# Refining a minibinder against a pyridoxamine 5'-phosphate oxidase domain protein

The target is the pyridoxamine 5'-phosphate oxidase putative domain-containing protein from Gammaproteobacteria.

Target sequence: MSEMLSIDRLRAESARFGTSPYLLTQGNDGRPHAVAVSIEWQGDRILTRTGTRSVANADARPLLSLLWPPIEAGGYSLIVDGDGCVIGSGADARISVTPTRGVLHRPDTSAASAARGCGSDCIPLLS

Starting binder: SRPRPVVLYDRGYEWVALFEFDGERFNFVAERGNLATPIDTDEQILALVATGRYGLHDANDDDDN

Predicted complex (target, then binder):
């Protein structure tokens, strides 16, 4: 199973899910902020352009996530965690994300899992 | 972006869920954190907020400030 954990595997899954995820950043108090973005891969990094709040959040708190909805109802979400780096300034600013973790994730909705009060179904892709 | 994203989070900032409203229903996008809570309806979201332990905001409402 270890050969399935790589940036190449993550890139392949990203291509299946498409280029329109949500970028999740955190404000200084920890409050989450999410915005729809378009992404592109350049090498092993993911580039996206977004507005002032997300750029400020990423600059101050570089640990961020990209979240893709399931391709079909009941399927897995794609989640990429990474370290953000703001490139450029003003209207030309972009965020470059170096992925550090990638997973396919869905909540475990079984009655047994619900009774335990926890659980998710995760397939690791990176890390 | 065209769909209306809605962020639900616990006030300890240990869990967050993102939904997408398509004009008819909330569709689950993803969740992050210690708790997994599948939520299908406005009533379920509002019930969590009513406990006082969860916050809710429209994710589209800020980025040009």
């Amino acid at each position: 199973m270890s050969e399935m954990l790589s940036i190449d595997r993550l890139r392949a899954e990203s291509a299946r899910f498409g280029t329109s995820p949500y970028l999740l950043t955190q404000g200084n108090d920890g409050r989450p902020h999410a915005v729809a973005v378009s992404i592109e891969w350049q090498g092993d990094r993911i580039l996206t352009r977004t507005g002032t709040r997300s750029v400020a959040n990423a600059d101050a708190r570089p640990l961020l996530s990209l979240l893709w909805p399931p391709i079909e109802a009941g399927g897995y979400s794609l989640i990429v965690d990474g370290d953000g780096c703001v490139i450029g300034s003003g209207a030309d600013a972009r965020i470059s994300v170096t992925p550090t973790r990638g997973v396919l994730h869905r909540p475990d909705t079984s009655a047994a899992s619900a009774a335990r009060g926890c659980g998710s179904d995760c397939i690791p892709l990176l890390s | 972006s065209r769909p209306r994203p809605v962020v639900l989070y616990d006030r300890g900032y240990e869990w967050v869920a993102l939904f997408e409203f398509d004009g008819e229903r909330f569709n689950f996008v993803a969740e992050r954190g210690n708790l997994a809570t599948p939520i299908d309806t406005d009533e379920q979201i509002l019930a969590l907020v009513a406990t006082g332990r969860y916050g809710l905001h429209d994710a589209n409402d800020d980025d040009d400030n």

Every structure and effect on binding here is a prediction model's presumably reasonable guess, and none is measured.

## Step 1: Positions 3, 20, 31 and 38

The variant with P to A at position 3, E to Q at 20, E to V at 31 and P to I at 38, set against the starting design, is a weaker predicted binder. A3 loses proline's faint contact with target Y22, while I38 settles against target P107. Q20 keeps the hydrogen bond to target Y22, and V31 still meets target H105. These contacts don't explain the decline, and the start remains the running best.

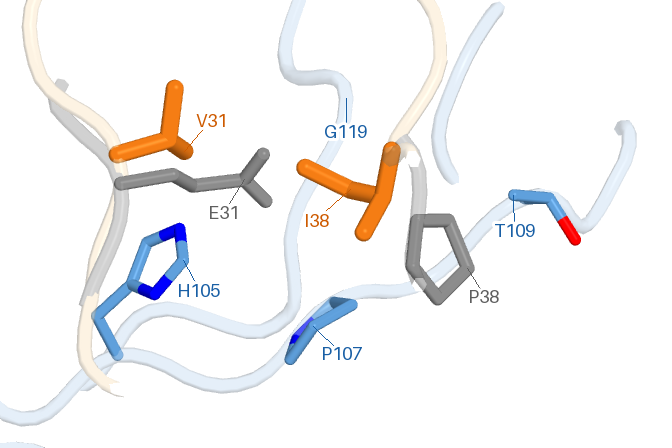
E to V at position 31 and P to I at 38, with old side chains gray, new ones orange, and target H105, P107, T109 and G119 blue. Throughout, dashed lines are the polar contacts of just the one model drawn; the discussion ignores those that don't recur across predictions.

## Step 2: Positions 16, 29, 32 and 59

Carrying V to Q at position 16, V to Y at 29, R to K at 32 and A to E at 59, the binder forms a far weaker predicted interaction than the running best. The model cannot place it reliably, and it is dropped.

Before, V16 rests on target P32, A59 on target A34, and V29 on target Y22 and P69, while R32 forms a salt bridge with target D81. Polar or bulky replacements may spoil the nonpolar contacts, but no single culprit is isolated.

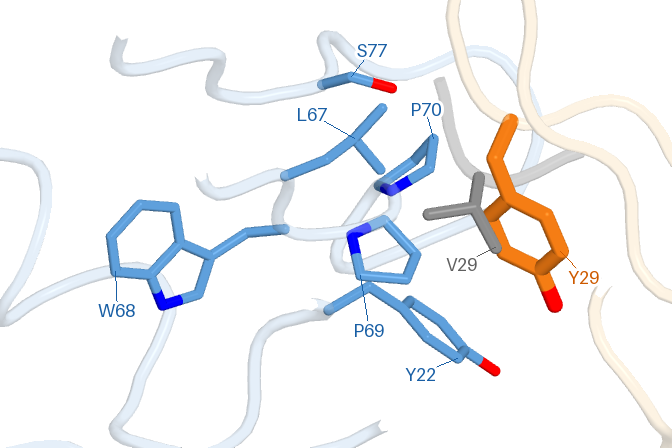
V to Y at position 29, with target Y22, L67, P69 and S77.

## Step 3: Position 63

With D to T at position 63, the predicted strength of binding stays about the same. This loop aspartate only brushes target H33, T52 and R53, and threonine makes no lasting contact, so there seems little to lose. D63 stays.

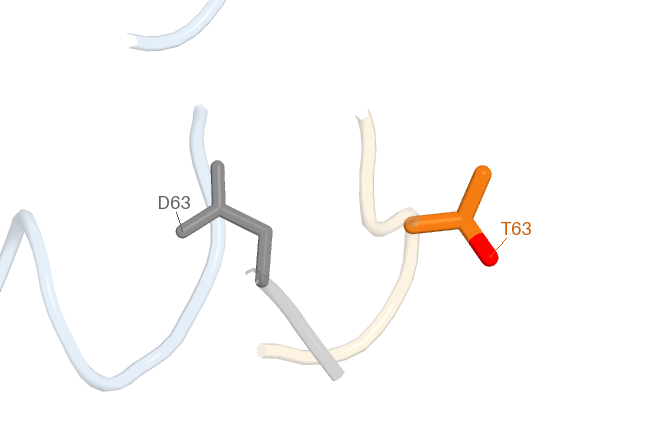
D to T at position 63, with the old binder laid onto the new pose.

## Step 4: Position 36

According to the model, A to N at position 36 likely enhances binding. The loop alanine has no stable partner, whereas asparagine grazes target T109. Elsewhere, Y13 leaves target D29, and H57 loses its hydrogen bond to the backbone of target P32. The contacts offer no clear reason for the gain, but N36 joins the running best.

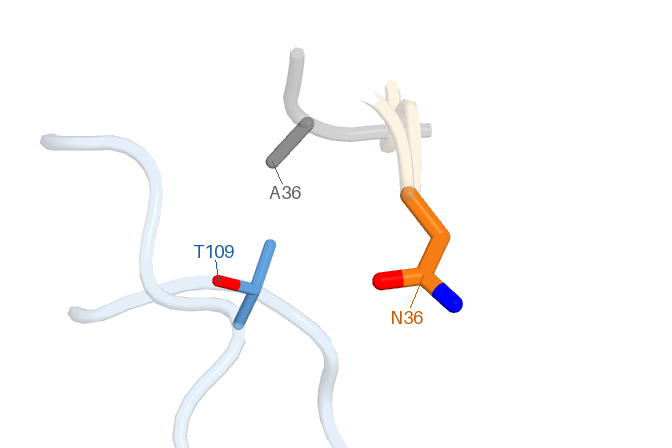
A to N at position 36 near target T109, with the old binder laid onto the new pose.

## Step 5: Positions 29, 31, 57 and 61

The variant with V to L at position 29, E to R at 31, H to R at 57 and D to N at 61 is a far weaker predicted binder than the running best. It has no dependable placement and is discarded.

V29 makes a backbone hydrogen bond to target S77, which a larger side chain might disturb. H57 and D61 lie near target R31 and R53 respectively, so shifting toward positive charge there could also hurt.

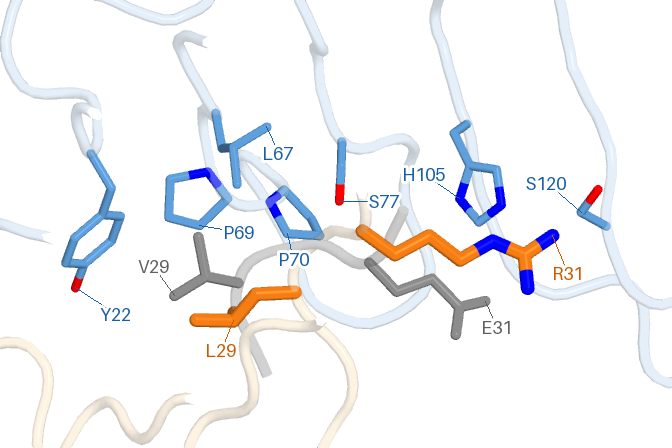
V to L at position 29 and E to R at 31, with target Y22, P69, S77 and H105.

## Step 6: Positions 2, 13, 30 and 63

Carrying R to E at position 2, Y to H at 13, A to L at 30 and D to Q at 63, the binder forms a far weaker modelled interaction. Its position on the target is uncertain, and the running best stands.

All four original residues make contact. R2 hydrogen-bonds to the backbone of target S20, Y13 covers target G30 through P32, and A30 sits on target L67. In the running best, D63 also hydrogen-bonds to target S54 and the backbone of target R53. Any of these could matter.

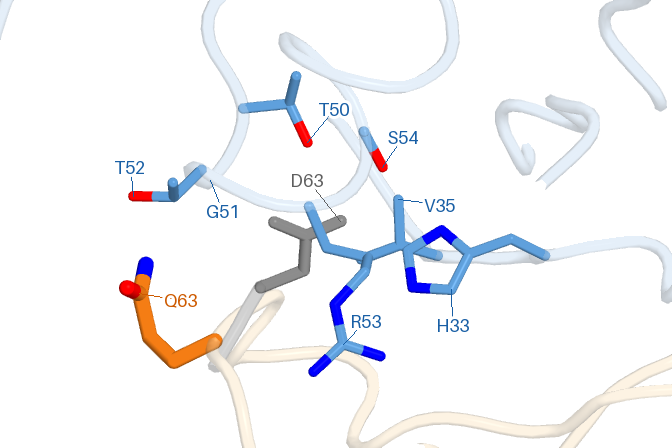
D to Q at position 63, with target G51, T52, R53 and S54.

## Step 7: Position 57

With H to Q at position 57, the expected strength of binding persists. On the binder's fourth strand, histidine's light touch on target R31 and P32 gives way to a hydrogen bond with that arginine, and Y9 gains one too. Such bonds may merely replace bonds to water. H57 is retained.

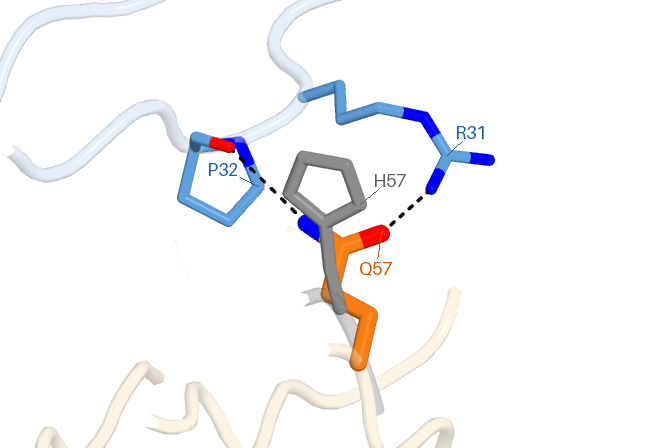
H to Q at position 57, with target R31 and P32.

## Step 8: Position 39

The model suggests that I to L at position 39 likely has little effect on binding. Neither loop side chain holds on to the target, which fits a neutral swap. I39 stays.

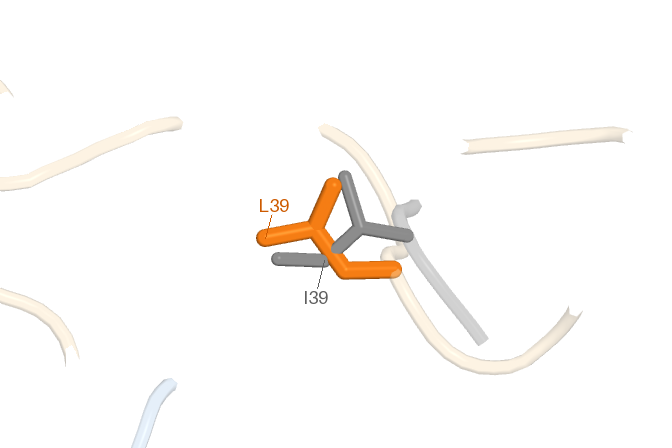
I to L at position 39.

## Step 9: Position 31

The variant with E to W at position 31, set against the running best, is a weaker predicted binder. Glutamate on the third strand lies against target H105 and P107, and tryptophan trades the proline for target S120. Although other binder residues gain contacts, the bulky ring may suit this site poorly. It is not kept.

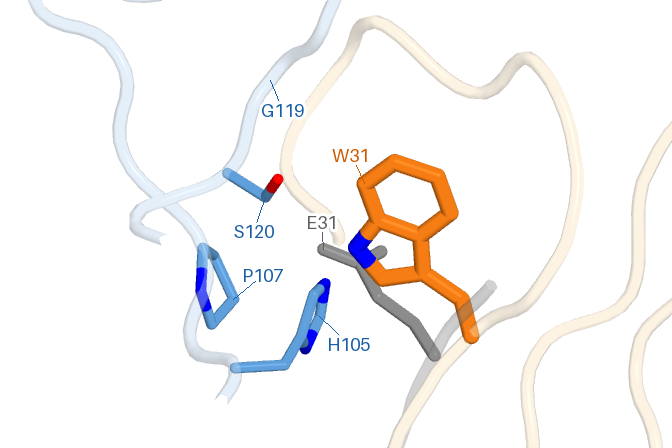
E to W at position 31, with target H105, P107, G119 and S120.

## Step 10: Positions 14, 31, 55 and 57

Carrying E to R at position 14, E to S at 31, G to A at 55 and H to Q at 57, the binder forms a stronger predicted interaction than the running best. All four are carried forward.

Positions 14 and 55 have no lasting target contact before or after, and Q57 again bonds to target R31. S31 gives up glutamate's packing and just reaches target I79, while F28 gains contact with target H105. A smaller residue 31 may let the strand settle, though its contribution is not isolated.

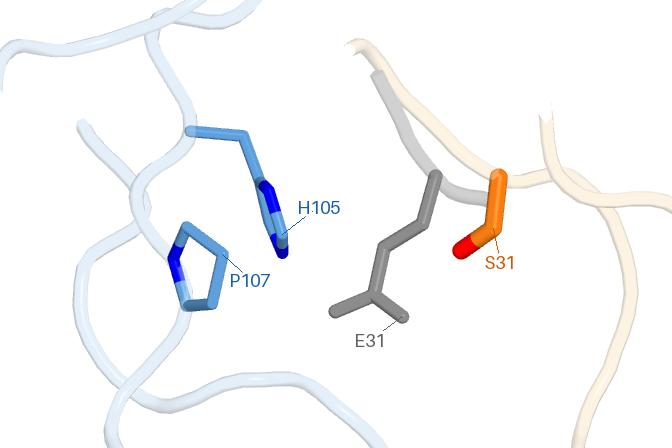
E to S at position 31, with target H105 and P107.

## Step 11: Position 64

With D to S at position 64, the computed strength of binding holds roughly level. Serine gives up aspartate's contact with target V35, suggesting that this tail contact contributes little. D64 stays.

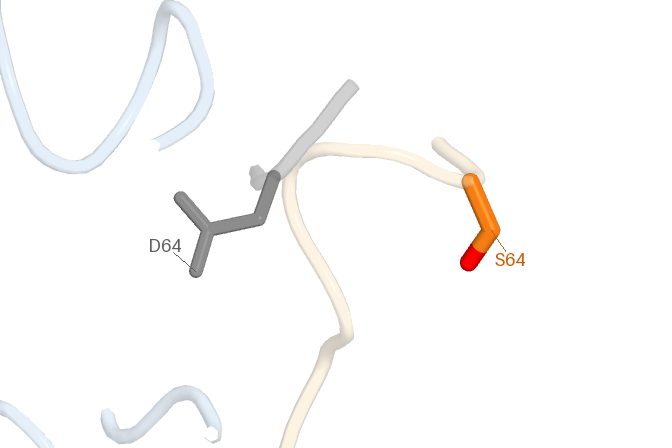
D to S at position 64, with the old binder laid onto the new pose.

## Step 12: Positions 5, 13, 31 and 32

By the model's account, combining P to L at position 5, Y to M at 13, S to Y at 31 and R to V at 32 likely diminishes binding greatly. No trustworthy arrangement emerges, and the set is dropped.

P5 normally rests on target Y22, and Y13 on target D29 through P32. Altering these, adding bulk at 31 and removing R32's salt bridge are all plausible causes.

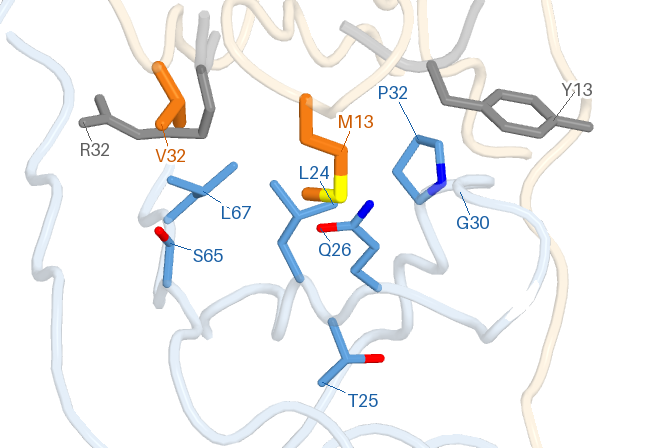
R to V at position 32 and Y to M at 13, with target L24, G30, P32 and S65.

## Step 13: Position 32

The variant with R to Q at position 32 is a weaker predicted binder than the running best. Arginine lies along target L24 and I79 and pairs with target D81, despite the like charge of target R101 nearby. Glutamine instead hydrogen-bonds to target S65 and D81, which apparently cannot replace charge and packing together. R32 stays.

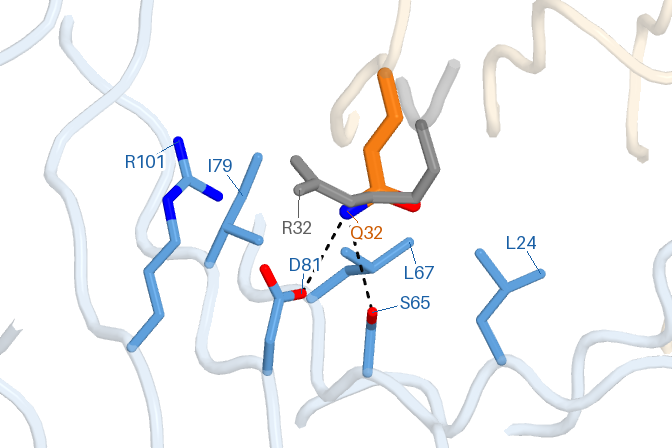
R to Q at position 32, with target L24, S65, I79, D81 and R101.

## Step 14: Positions 5, 9, 38 and 59

Carrying P to V at position 5, Y to H at 9, P to V at 38 and A to L at 59, the binder forms a weaker predicted interaction. V5 still meets target Y22, V38 reaches target P107 through T109, and L59 spreads from target A34 to H33. However, H9 loses tyrosine's contact with target P32. That loss, or the flexibility from removing two prolines, may outweigh the gains. None is kept.

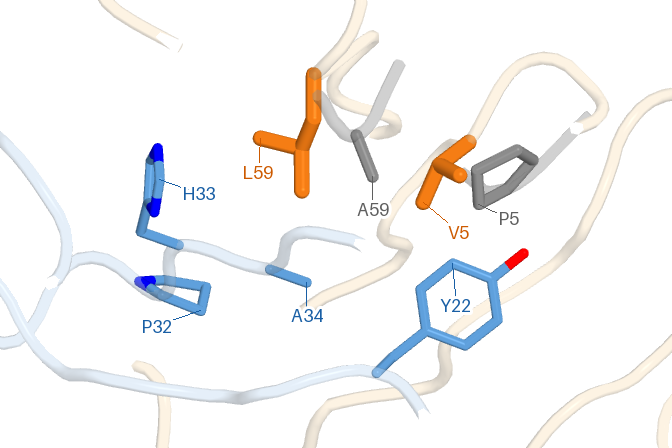
A to L at position 59 and P to V at 5, with target Y22, P32, H33 and A34.

## Step 15: Position 53

With R to L at position 53, the predicted strength of binding grows. Neither loop residue steadily touches the target, so the effect is presumably indirect. R2 gains hydrogen bonds to the backbone of target P21 and V37, and P5 reaches target A34, while Y13 and V16 leave target P32. L53 joins the running best.

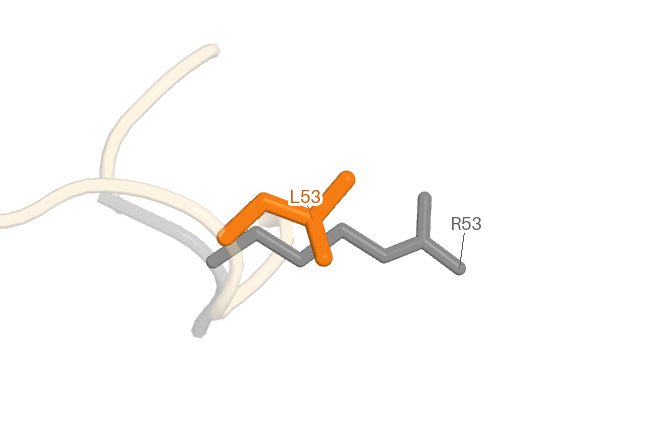
R to L at position 53, with the old binder laid onto the new pose.

## Step 16: Positions 2, 13, 34 and 64

From what the model says, combining R to V at position 2, Y to H at 13, N to I at 34 and D to W at 64 likely diminishes binding sharply. V2, I34 and W64 find no stable partners, so R2's hydrogen bonds vanish along with N34's bond to the backbone of target G119. H13 retains only target G30. The lost polar anchors may explain much of the drop, and the running best stands.

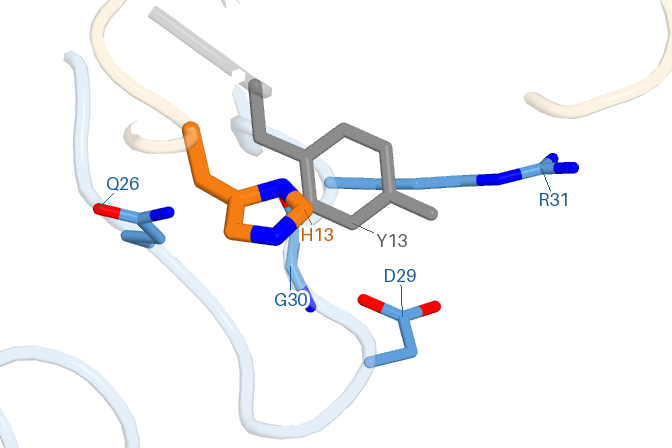
Y to H at position 13, with target Q26, D29, G30 and R31.

## What this target wants

The best design carries N36, R14, S31, A55, Q57 and L53, and is predicted to bind far better than the start.

Final binder: SRPRPVVLYDRGYRWVALFEFDGERFNFVASRGNLNTPIDTDEQILALVATGLYALQDANDDDDN

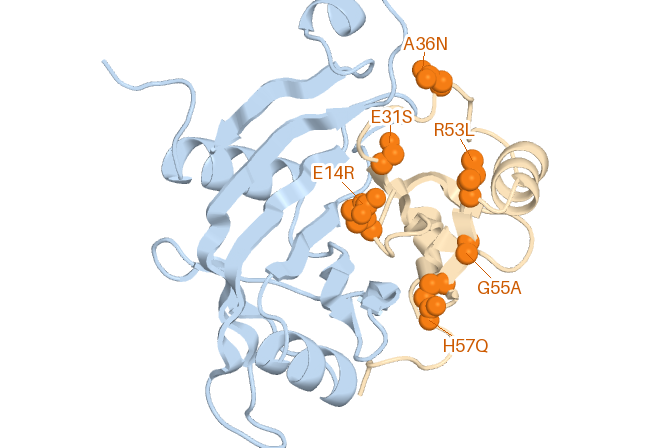
The final complex, with the target pale blue, the binder pale orange and the changed side chains as orange spheres.

The predictions favor a third strand that makes backbone hydrogen bonds, from V29 to target S77 and from S31 to target H105, with compact side chains at 29 through 31. Hydrophobic P5, W15, L18 and F28 cover target Y22, L24, L67, P70, I79 and P107, while E20 hydrogen-bonds to target Y22. Tyrosines at 9 and 13 suit the target's D29 to P32 stretch, and R2 and N34 supply polar groups for the target's backbone. Arginine is preferred at 32, although it is not among the final model's main contacts.

The predictions argue against tryptophan at 31 and glutamine at 32. More tentatively, since the evidence comes from combined substitutions, they discourage enlarging 29 or 30, replacing either tyrosine, or making 2 and 34 nonpolar. The tail tolerates small polar swaps, and loop positions with little direct contact, such as 36 and 53, can still improve predicted binding.